# Substitutions in a minibinder to Pneumocystis D-aminoacyl-tRNA deacylase

The target was Pneumocystis D-aminoacyl-tRNA deacylase, an enzyme that removes D-amino acids from mischarged tRNAs. Its site comprised a strand edge, an adjoining hydrophobic surface and nearby loops.

Target sequence: MHAVIQRVISANVKVNHQKISSISQGLVVFVGINDTISDVENLTQTILKLRLFDSIKDGERKKWNQNIKDIGGEILLSQFTLQARIKKSKPDFHMAAKSEEAKELYIRILEKLRQNLGDDKIKEGIFGAMMEVQLINDGPVTIDYDTQS

Starting 94-residue minibinder: DDDDDDRRSVKVDLTLVVEPDEDGRLVGVIVVLDLTVSDDDPVPDLNIVESFDVDDDDEVVKPLSKVLLALDDFLRKNGLRRVEIVIRLVAEIR

The two are predicted to dock like this:
Amino acid sequence: MHAVIQRVISANVKVNHQKISSISQGLVVFVGINDTISDVENLTQTILKLRLFDSIKDGERKKWNQNIKDIGGEILLSQFTLQARIKKSKPDFHMAAKSEEAKELYIRILEKLRQNLGDDKIKEGIFGAMMEVQLINDGPVTIDYDTQS
Amino acid sequence: DDDDDDRRSVKVDLTLVVEPDEDGRLVGVIVVLDLTVSDDDPVPDLNIVESFDVDDDDEVVKPLSKVLLALDDFLRKNGLRRVEIVIRLVAEIR
Repeated sequence: MHAVIQRVISANVKVNHQKISSISQGLVVFVGINDTISDVENLTQTILKLRLFDSIKDGERKKWNQNIKDIGGEILLSQFTLQARIKKSKPDFHMAAKSEEAKELYIRILEKLRQNLGDDKIKEGIFGAMMEVQLINDGPVTIDYDTQS
Repeated sequence: DDDDDDRRSVKVDLTLVVEPDEDGRLVGVIVVLDLTVSDDDPVPDLNIVESFDVDDDDEVVKPLSKVLLALDDFLRKNGLRRVEIVIRLVAEIR
């Protein structure tokens, strides 16, 4: 299971030019899904434990010593699905079958994140939709994570 | 700590282009199309191209990761800490 984690000041998702989700300070997580439920636990625990946020302690800034929960931050989970309508000049039935399996794992990721942070902290796009993600980066900080490495 | 590197409009358009290669296999390509940084300093074009196999592995996250990491490096080299980024995938046939 592969994820790209972007630290943000804010972010939103638009579908058909309509904003459907937004977050303030936190993380945008892009996921590529084709793995088992054990990789769901690995990914979700990694996201939750990553210390990517600074704190102020005794008037001094402490670099990267807080995780998303420590700051009360939000997560925008997104899966970009390639629209493979042109694939092999056939209907994209192969893509549709993979999408059903990936959707179950995507829902499990959302459930695990929500169990740990609360429902109001976890936002999403529309699974399988063509989405526009707008964000203001923070840093920049981008983490490339693969559960199978 | 001065963050007068204000938010500059950087728009990252990720375009999927599907073309046959020299062997006739279909290849997906992700490109950064639009990078706008407002100021008087000349800024080199950021042109990132990542290809992937469209057939069996439709993971766009890997090429997206490479693009975002390259963008991070570009932003750090230019002292840009907080940038508005717009990410969309557009599929087109050539």

Initially, binder strand 4 and the preceding loop paired with the target backbone between V133 and G139, while binder helix 2 covered target V4, F30, F80, P140 and T142. All structures and binding outcomes are predictions, with no measurements behind them.

Each step modified the parent, the best design up to that point; substitutions were carried forward only where stated. All substituted positions belong to the binder.

## Step 1: D56T and R76W

D56T with R76W left predicted binding essentially unchanged. Position 56 lost its backbone hydrogen bond to target K98, and position 76 its contact with target P140, suggesting that neither interaction was essential.

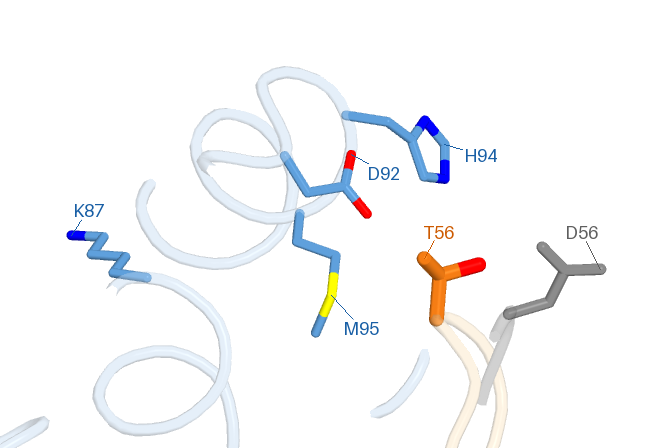
D56T near target D92, H94 and M95, with the old side chain gray, the new one orange and target residues blue. In every panel, a dashed line is a polar contact in that particular model; the text goes by what most predictions agree on, which may be fewer bonds.

## Step 2: E59Q, L69Y and I87L

With E59Q, L69Y and I87L, predicted affinity stayed about level. The tyrosine added hydrogen bonds to the backbone of target T142 and D144. However, position 59 lost its bond to target N34, and binder residues 68 and 87 lost contact with target F30. Gains and losses may have cancelled.

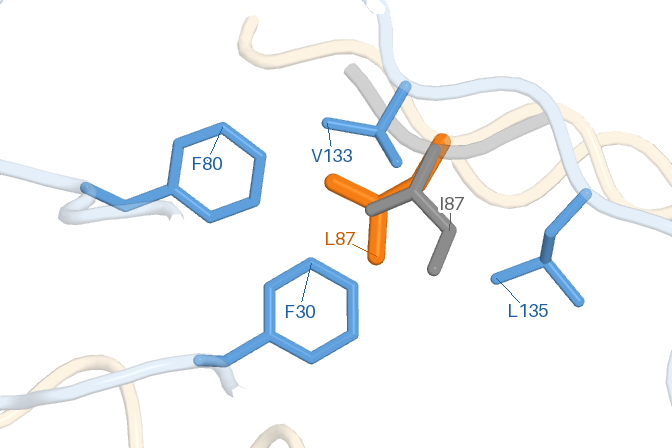
I87L beside target F30, F80, V133 and L135.

## Step 3: G28R, D58R and R94Q

G28R, D58R and R94Q together were expected to enhance affinity and were carried forward. Binder D58 had only grazed the target, whereas R58 lay against target K98 and hydrogen-bonded to its backbone, despite their like charges. Positions 28 and 94 made no stable contact before or after. Arginine's reach at 58 may have helped, but it was not tested alone.

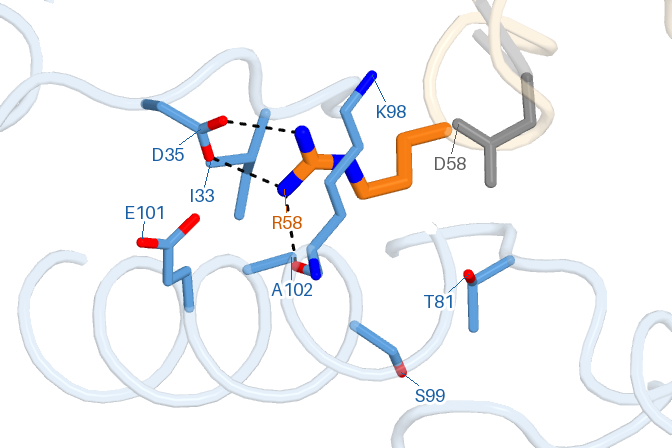
D58R with target D35, T81, K98 and E101.

## Step 4: L68F, L80E and E84L

Predicted binding was weaker after L68F, L80E and E84L. Position 68 exchanged target V4 for Q6 and F30, and binder S65 also lost contact with V4. Leucine at 84 could not preserve the glutamate's hydrogen bond to target Q134, while binder position 80 remained peripheral. Either helix bulk or the missing bond could have contributed.

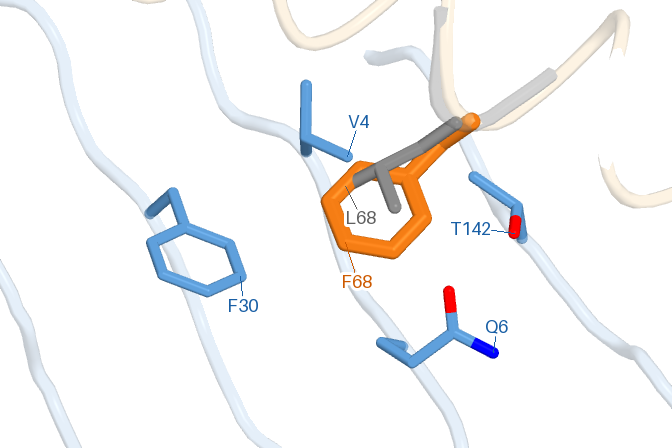
L68F among target V4, Q6, F30 and T142.

## Step 5: L68K, D72E and R81K

L68K, D72E and R81K gave much lower predicted affinity. Lysine at 68 hydrogen-bonded to target Q6 but brought a charge against nonpolar V4, a plausible penalty. The longer acid at 72 kept its bond to the backbone of target T142 but lost the one to its side chain. Position 81 preserved its backbone bond to target G139.

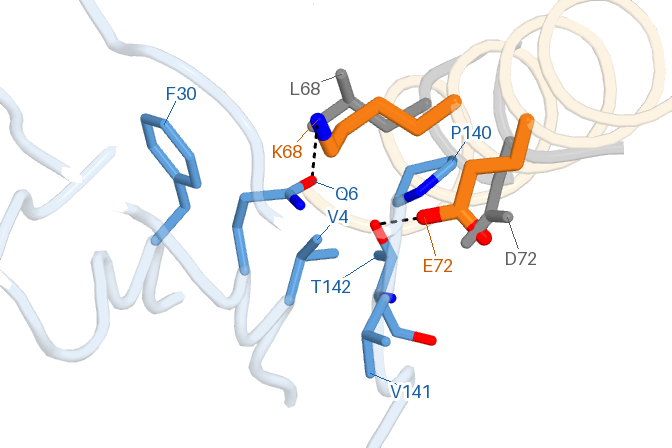
D72E and L68K with target V4, Q6, P140 and T142.

## Step 6: R81F, E84D and I87V

Combining R81F, E84D and I87V reduced predicted binding. The phenylalanine added contact with target G139, but position 84 lost its hydrogen bond to target Q134, and position 87 no longer met target F80. Both shortened side chains may have lacked the necessary reach.

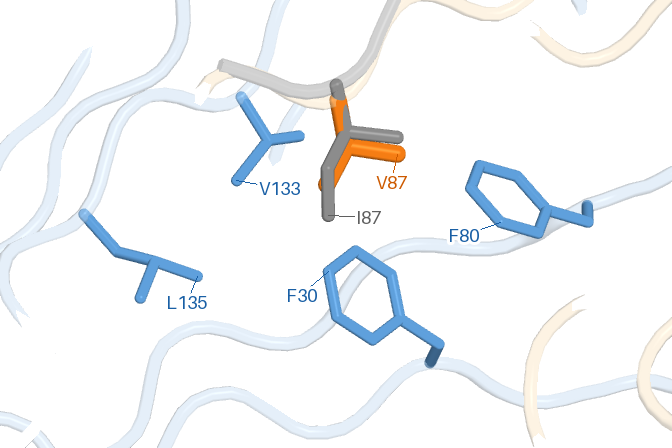
I87V near target F30, F80, V133 and L135.

## Step 7: D56N, R88Q and L89I

Predicted affinity was similar with D56N, R88Q and L89I. Glutamine hydrogen-bonded to target E132, which the arginine had rested against, and isoleucine added contacts with target F80, F127 and M131. Position 56 stayed marginal. The contacts do not explain why no benefit followed.

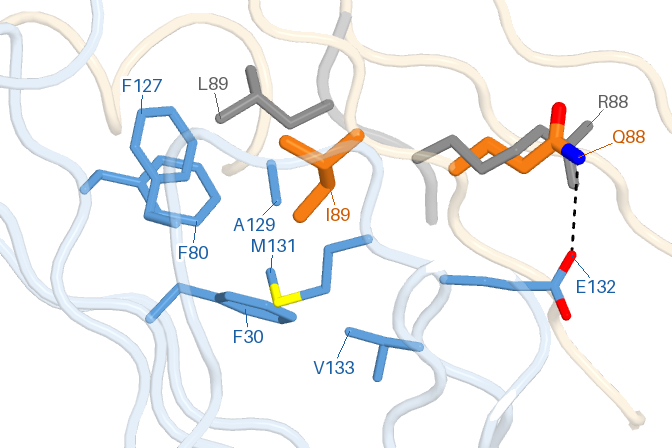
L89I and R88Q with target F80, F127, M131 and E132.

## Step 8: R81Y and R82A

R81Y and R82A made no appreciable difference to predicted binding. Position 81 lost its backbone bond to target G139, while position 82 traded contact with target I9 for a backbone bond to N137. Neither arginine appeared indispensable.

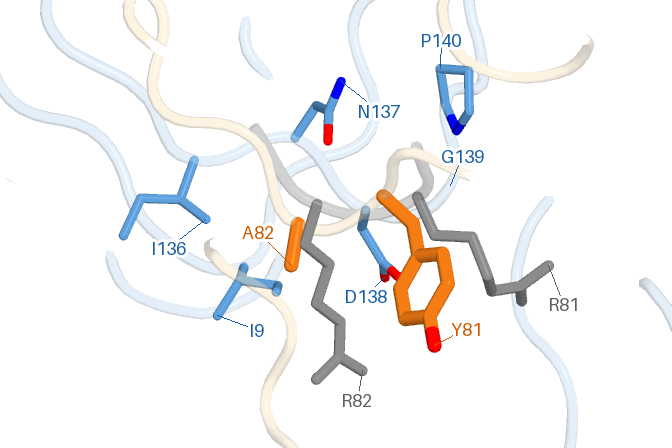
R82A and R81Y beside target I9, N137, D138 and G139.

## Step 9: E19S and D72N

Predicted affinity was higher with E19S and D72N, and this variant became the parent. Asparagine preserved the aspartate's contact with target P140 and its hydrogen bonds to T142, while fitting more closely against that threonine. A neutral amide may be easier to bury there. Position 19 made no stable contact in either form, although an indirect contribution remained possible.

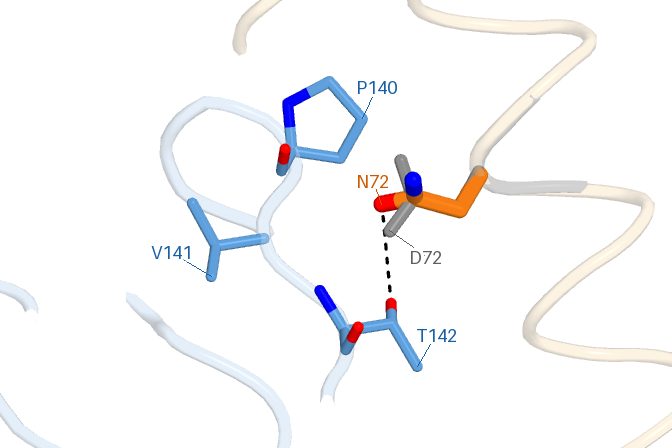
D72N against target P140, V141 and T142.

## Step 10: D57G, V83T and I85V

D57G, V83T and I85V were expected to reduce affinity. Glycine largely gave up the contact with target T81. Positions 83 and 85 kept their backbone pairing but lost, respectively, a hydrogen bond and a packing contact with target N137. Binder N72 also lost its bond to the side chain of target T142, so the cost may have been distributed.

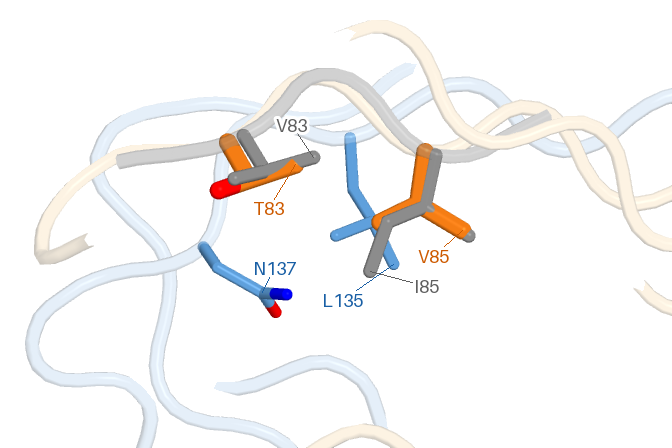
I85V and V83T with target L135 and N137.

## Step 11: N72D and V83T

Predicted binding was effectively unchanged by N72D with V83T. The restored aspartate fitted less closely against target T142 but kept the hydrogen bonds, and threonine preserved the backbone bonds to target N137. This cautioned against crediting step 9 to asparagine alone.

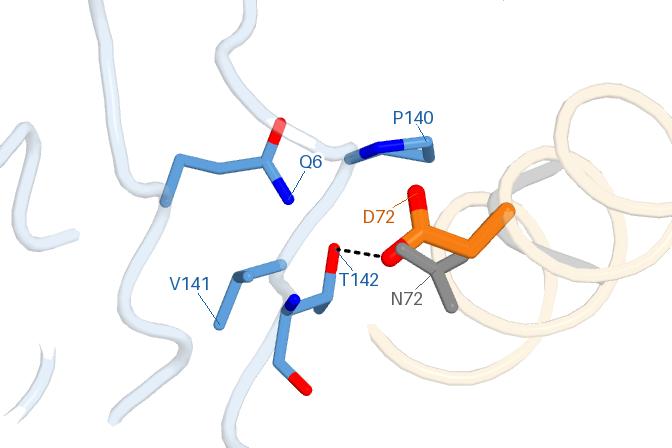
N72D near target Q6, P140, V141 and T142.

## Step 12: I87L and L89N

I87L with L89N lowered predicted affinity. Backbone pairing persisted, but position 87 lost target F80, while asparagine at 89 lay against target F80 and M130. Because I87L had been tolerated in step 2, the polar amide in these hydrophobic surroundings was the likelier cause, though it was not isolated.

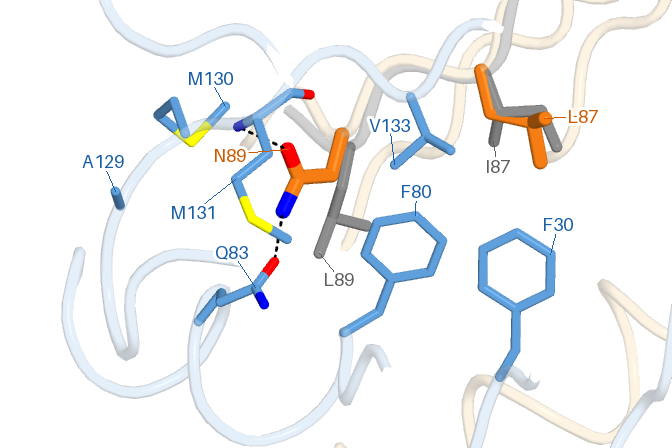
L89N and I87L among target F30, F80, M130 and V133.

## Step 13: S65A and I85V

With S65A and I85V, predicted binding was weaker. Alanine still touched target V4 but lacked the hydroxyl that had bonded to target D144. Valine retained target L135 but no longer reached N137. The losses may have been additive.

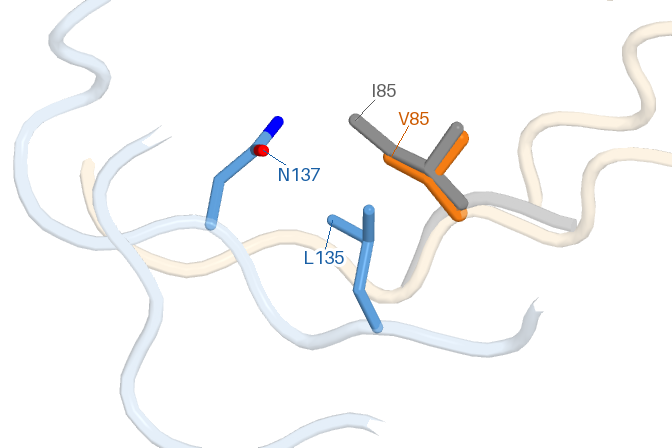
I85V beside target L135 and N137.

## Step 14: L26P, N72D and V83T

Predicted affinity fell with L26P, N72D and V83T. Positions 72 and 83 kept their contacts, and position 26, previously without a stable partner, only brushed target L82. Comparison with step 11 implicated L26P. The contacts offered no explanation, although proline may have strained the binder loop.

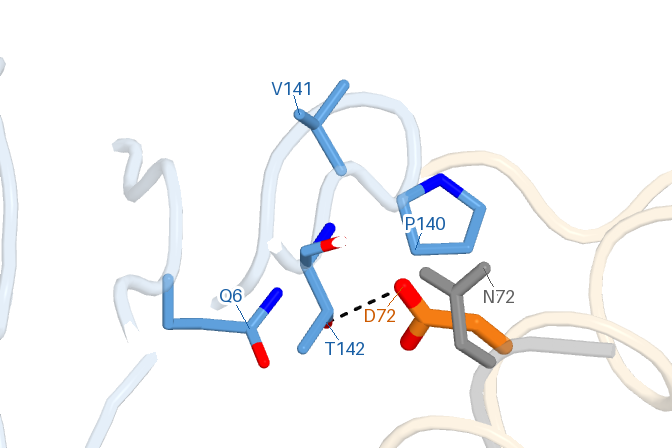
N72D with target Q6, P140, V141 and T142.

## Step 15: S65A and A91L

S65A with A91L left predicted affinity near that of the parent. The hydrogen bond to target D144 disappeared again, but leucine reached target L82 and I86 from a previously unengaged position. This hydrophobic contact may have compensated.

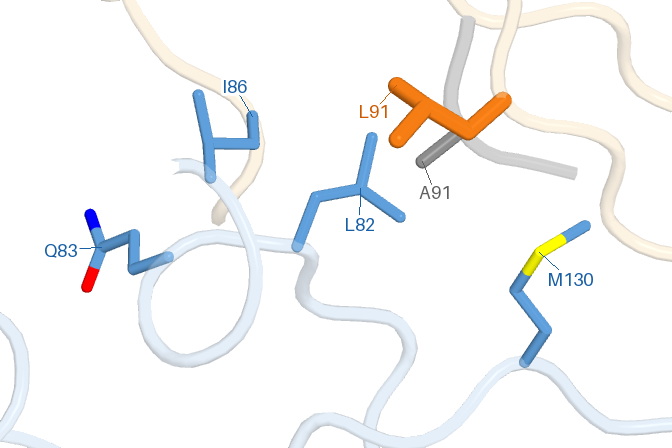
A91L near target L82, Q83, I86 and M130.

## Step 16: L64Y, L80A and I85T

Predicted binding was greatly reduced by L64Y, L80A and I85T. Tyrosine kept the leucine's contacts with target F30 and F80 and hydrogen-bonded to Q6, threonine bonded to target N137, and binder position 80 stayed peripheral. However, the binder shifted, and its V61 lost target F30 and G32. Added bulk and polarity at hydrophobic positions probably outweighed the new bonds.

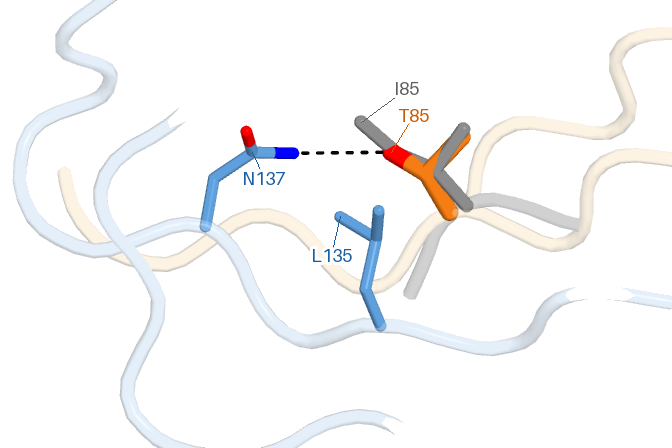
I85T beside target L135 and N137.

## Step 17: R81H, V83T and I85V

R81H, V83T and I85V produced no clear change in predicted binding. Histidine added a hydrogen bond to the backbone of target G139, position 83 kept its bonds, and valine again lost contact with target N137. I85V was thus tolerable in this combination, unlike those of steps 10 and 13.

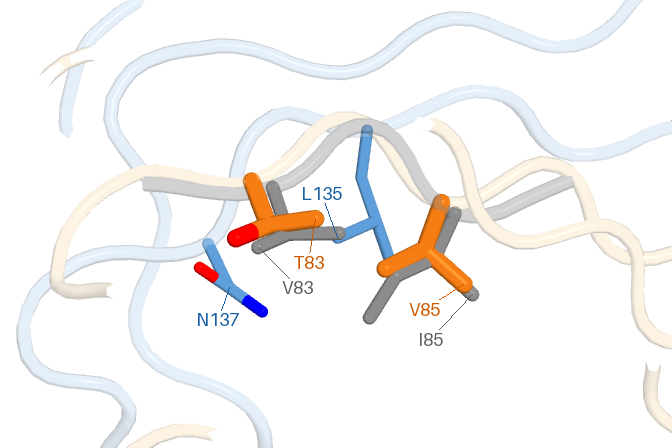
I85V and V83T near target L135 and N137.

## Final design: E19S, G28R, D58R, D72N and R94Q

The best design arose in step 9 and included the substitutions of step 3. Its predicted binding was stronger than that of the starting design, and its interface was modelled with confidence.

Final sequence: DDDDDDRRSVKVDLTLVVSPDEDGRLVRVIVVLDLTVSDDDPVPDLNIVESFDVDDDREVVKPLSKVLLALNDFLRKNGLRRVEIVIRLVAEIQ

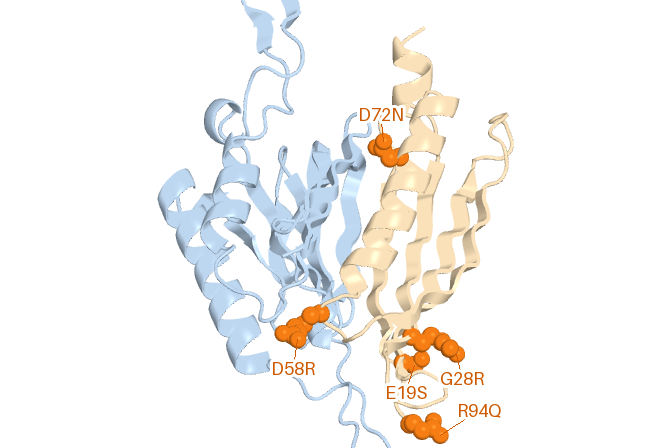
The final complex, with the target pale blue, the binder pale orange and side chains differing from the start as orange spheres.

## What the target wants from a binder

The predictions favored a strand paired with the target's edge, through the backbone of binder positions 81, 83, 85, 87 and 89, beside a helix covering the hydrophobic surface. Aliphatic side chains suited binder positions 61, 64, 68, 87 and 89, around target F30 and F80, and isoleucine was the safest choice at 85, against target L135 and N137.

Around this core, they favored asparagine or aspartate at binder position 72 for target T142, glutamate at 84 for target Q134, and possibly serine at 65 for target D144 and arginine at 58 for the backbone of target K98. Binder positions 56, 76, 81, 82 and 88 accepted alternatives.

Combinations that put charge or aromatic bulk at 68, tyrosine at 64, glutamate at 72, polar groups at 85 or 89, or shorter side chains at 84 were disfavored, as was proline at 26. Because substitutions came in groups, most of these preferences remain inferences. Extra hydrogen bonds did not reliably improve predicted binding.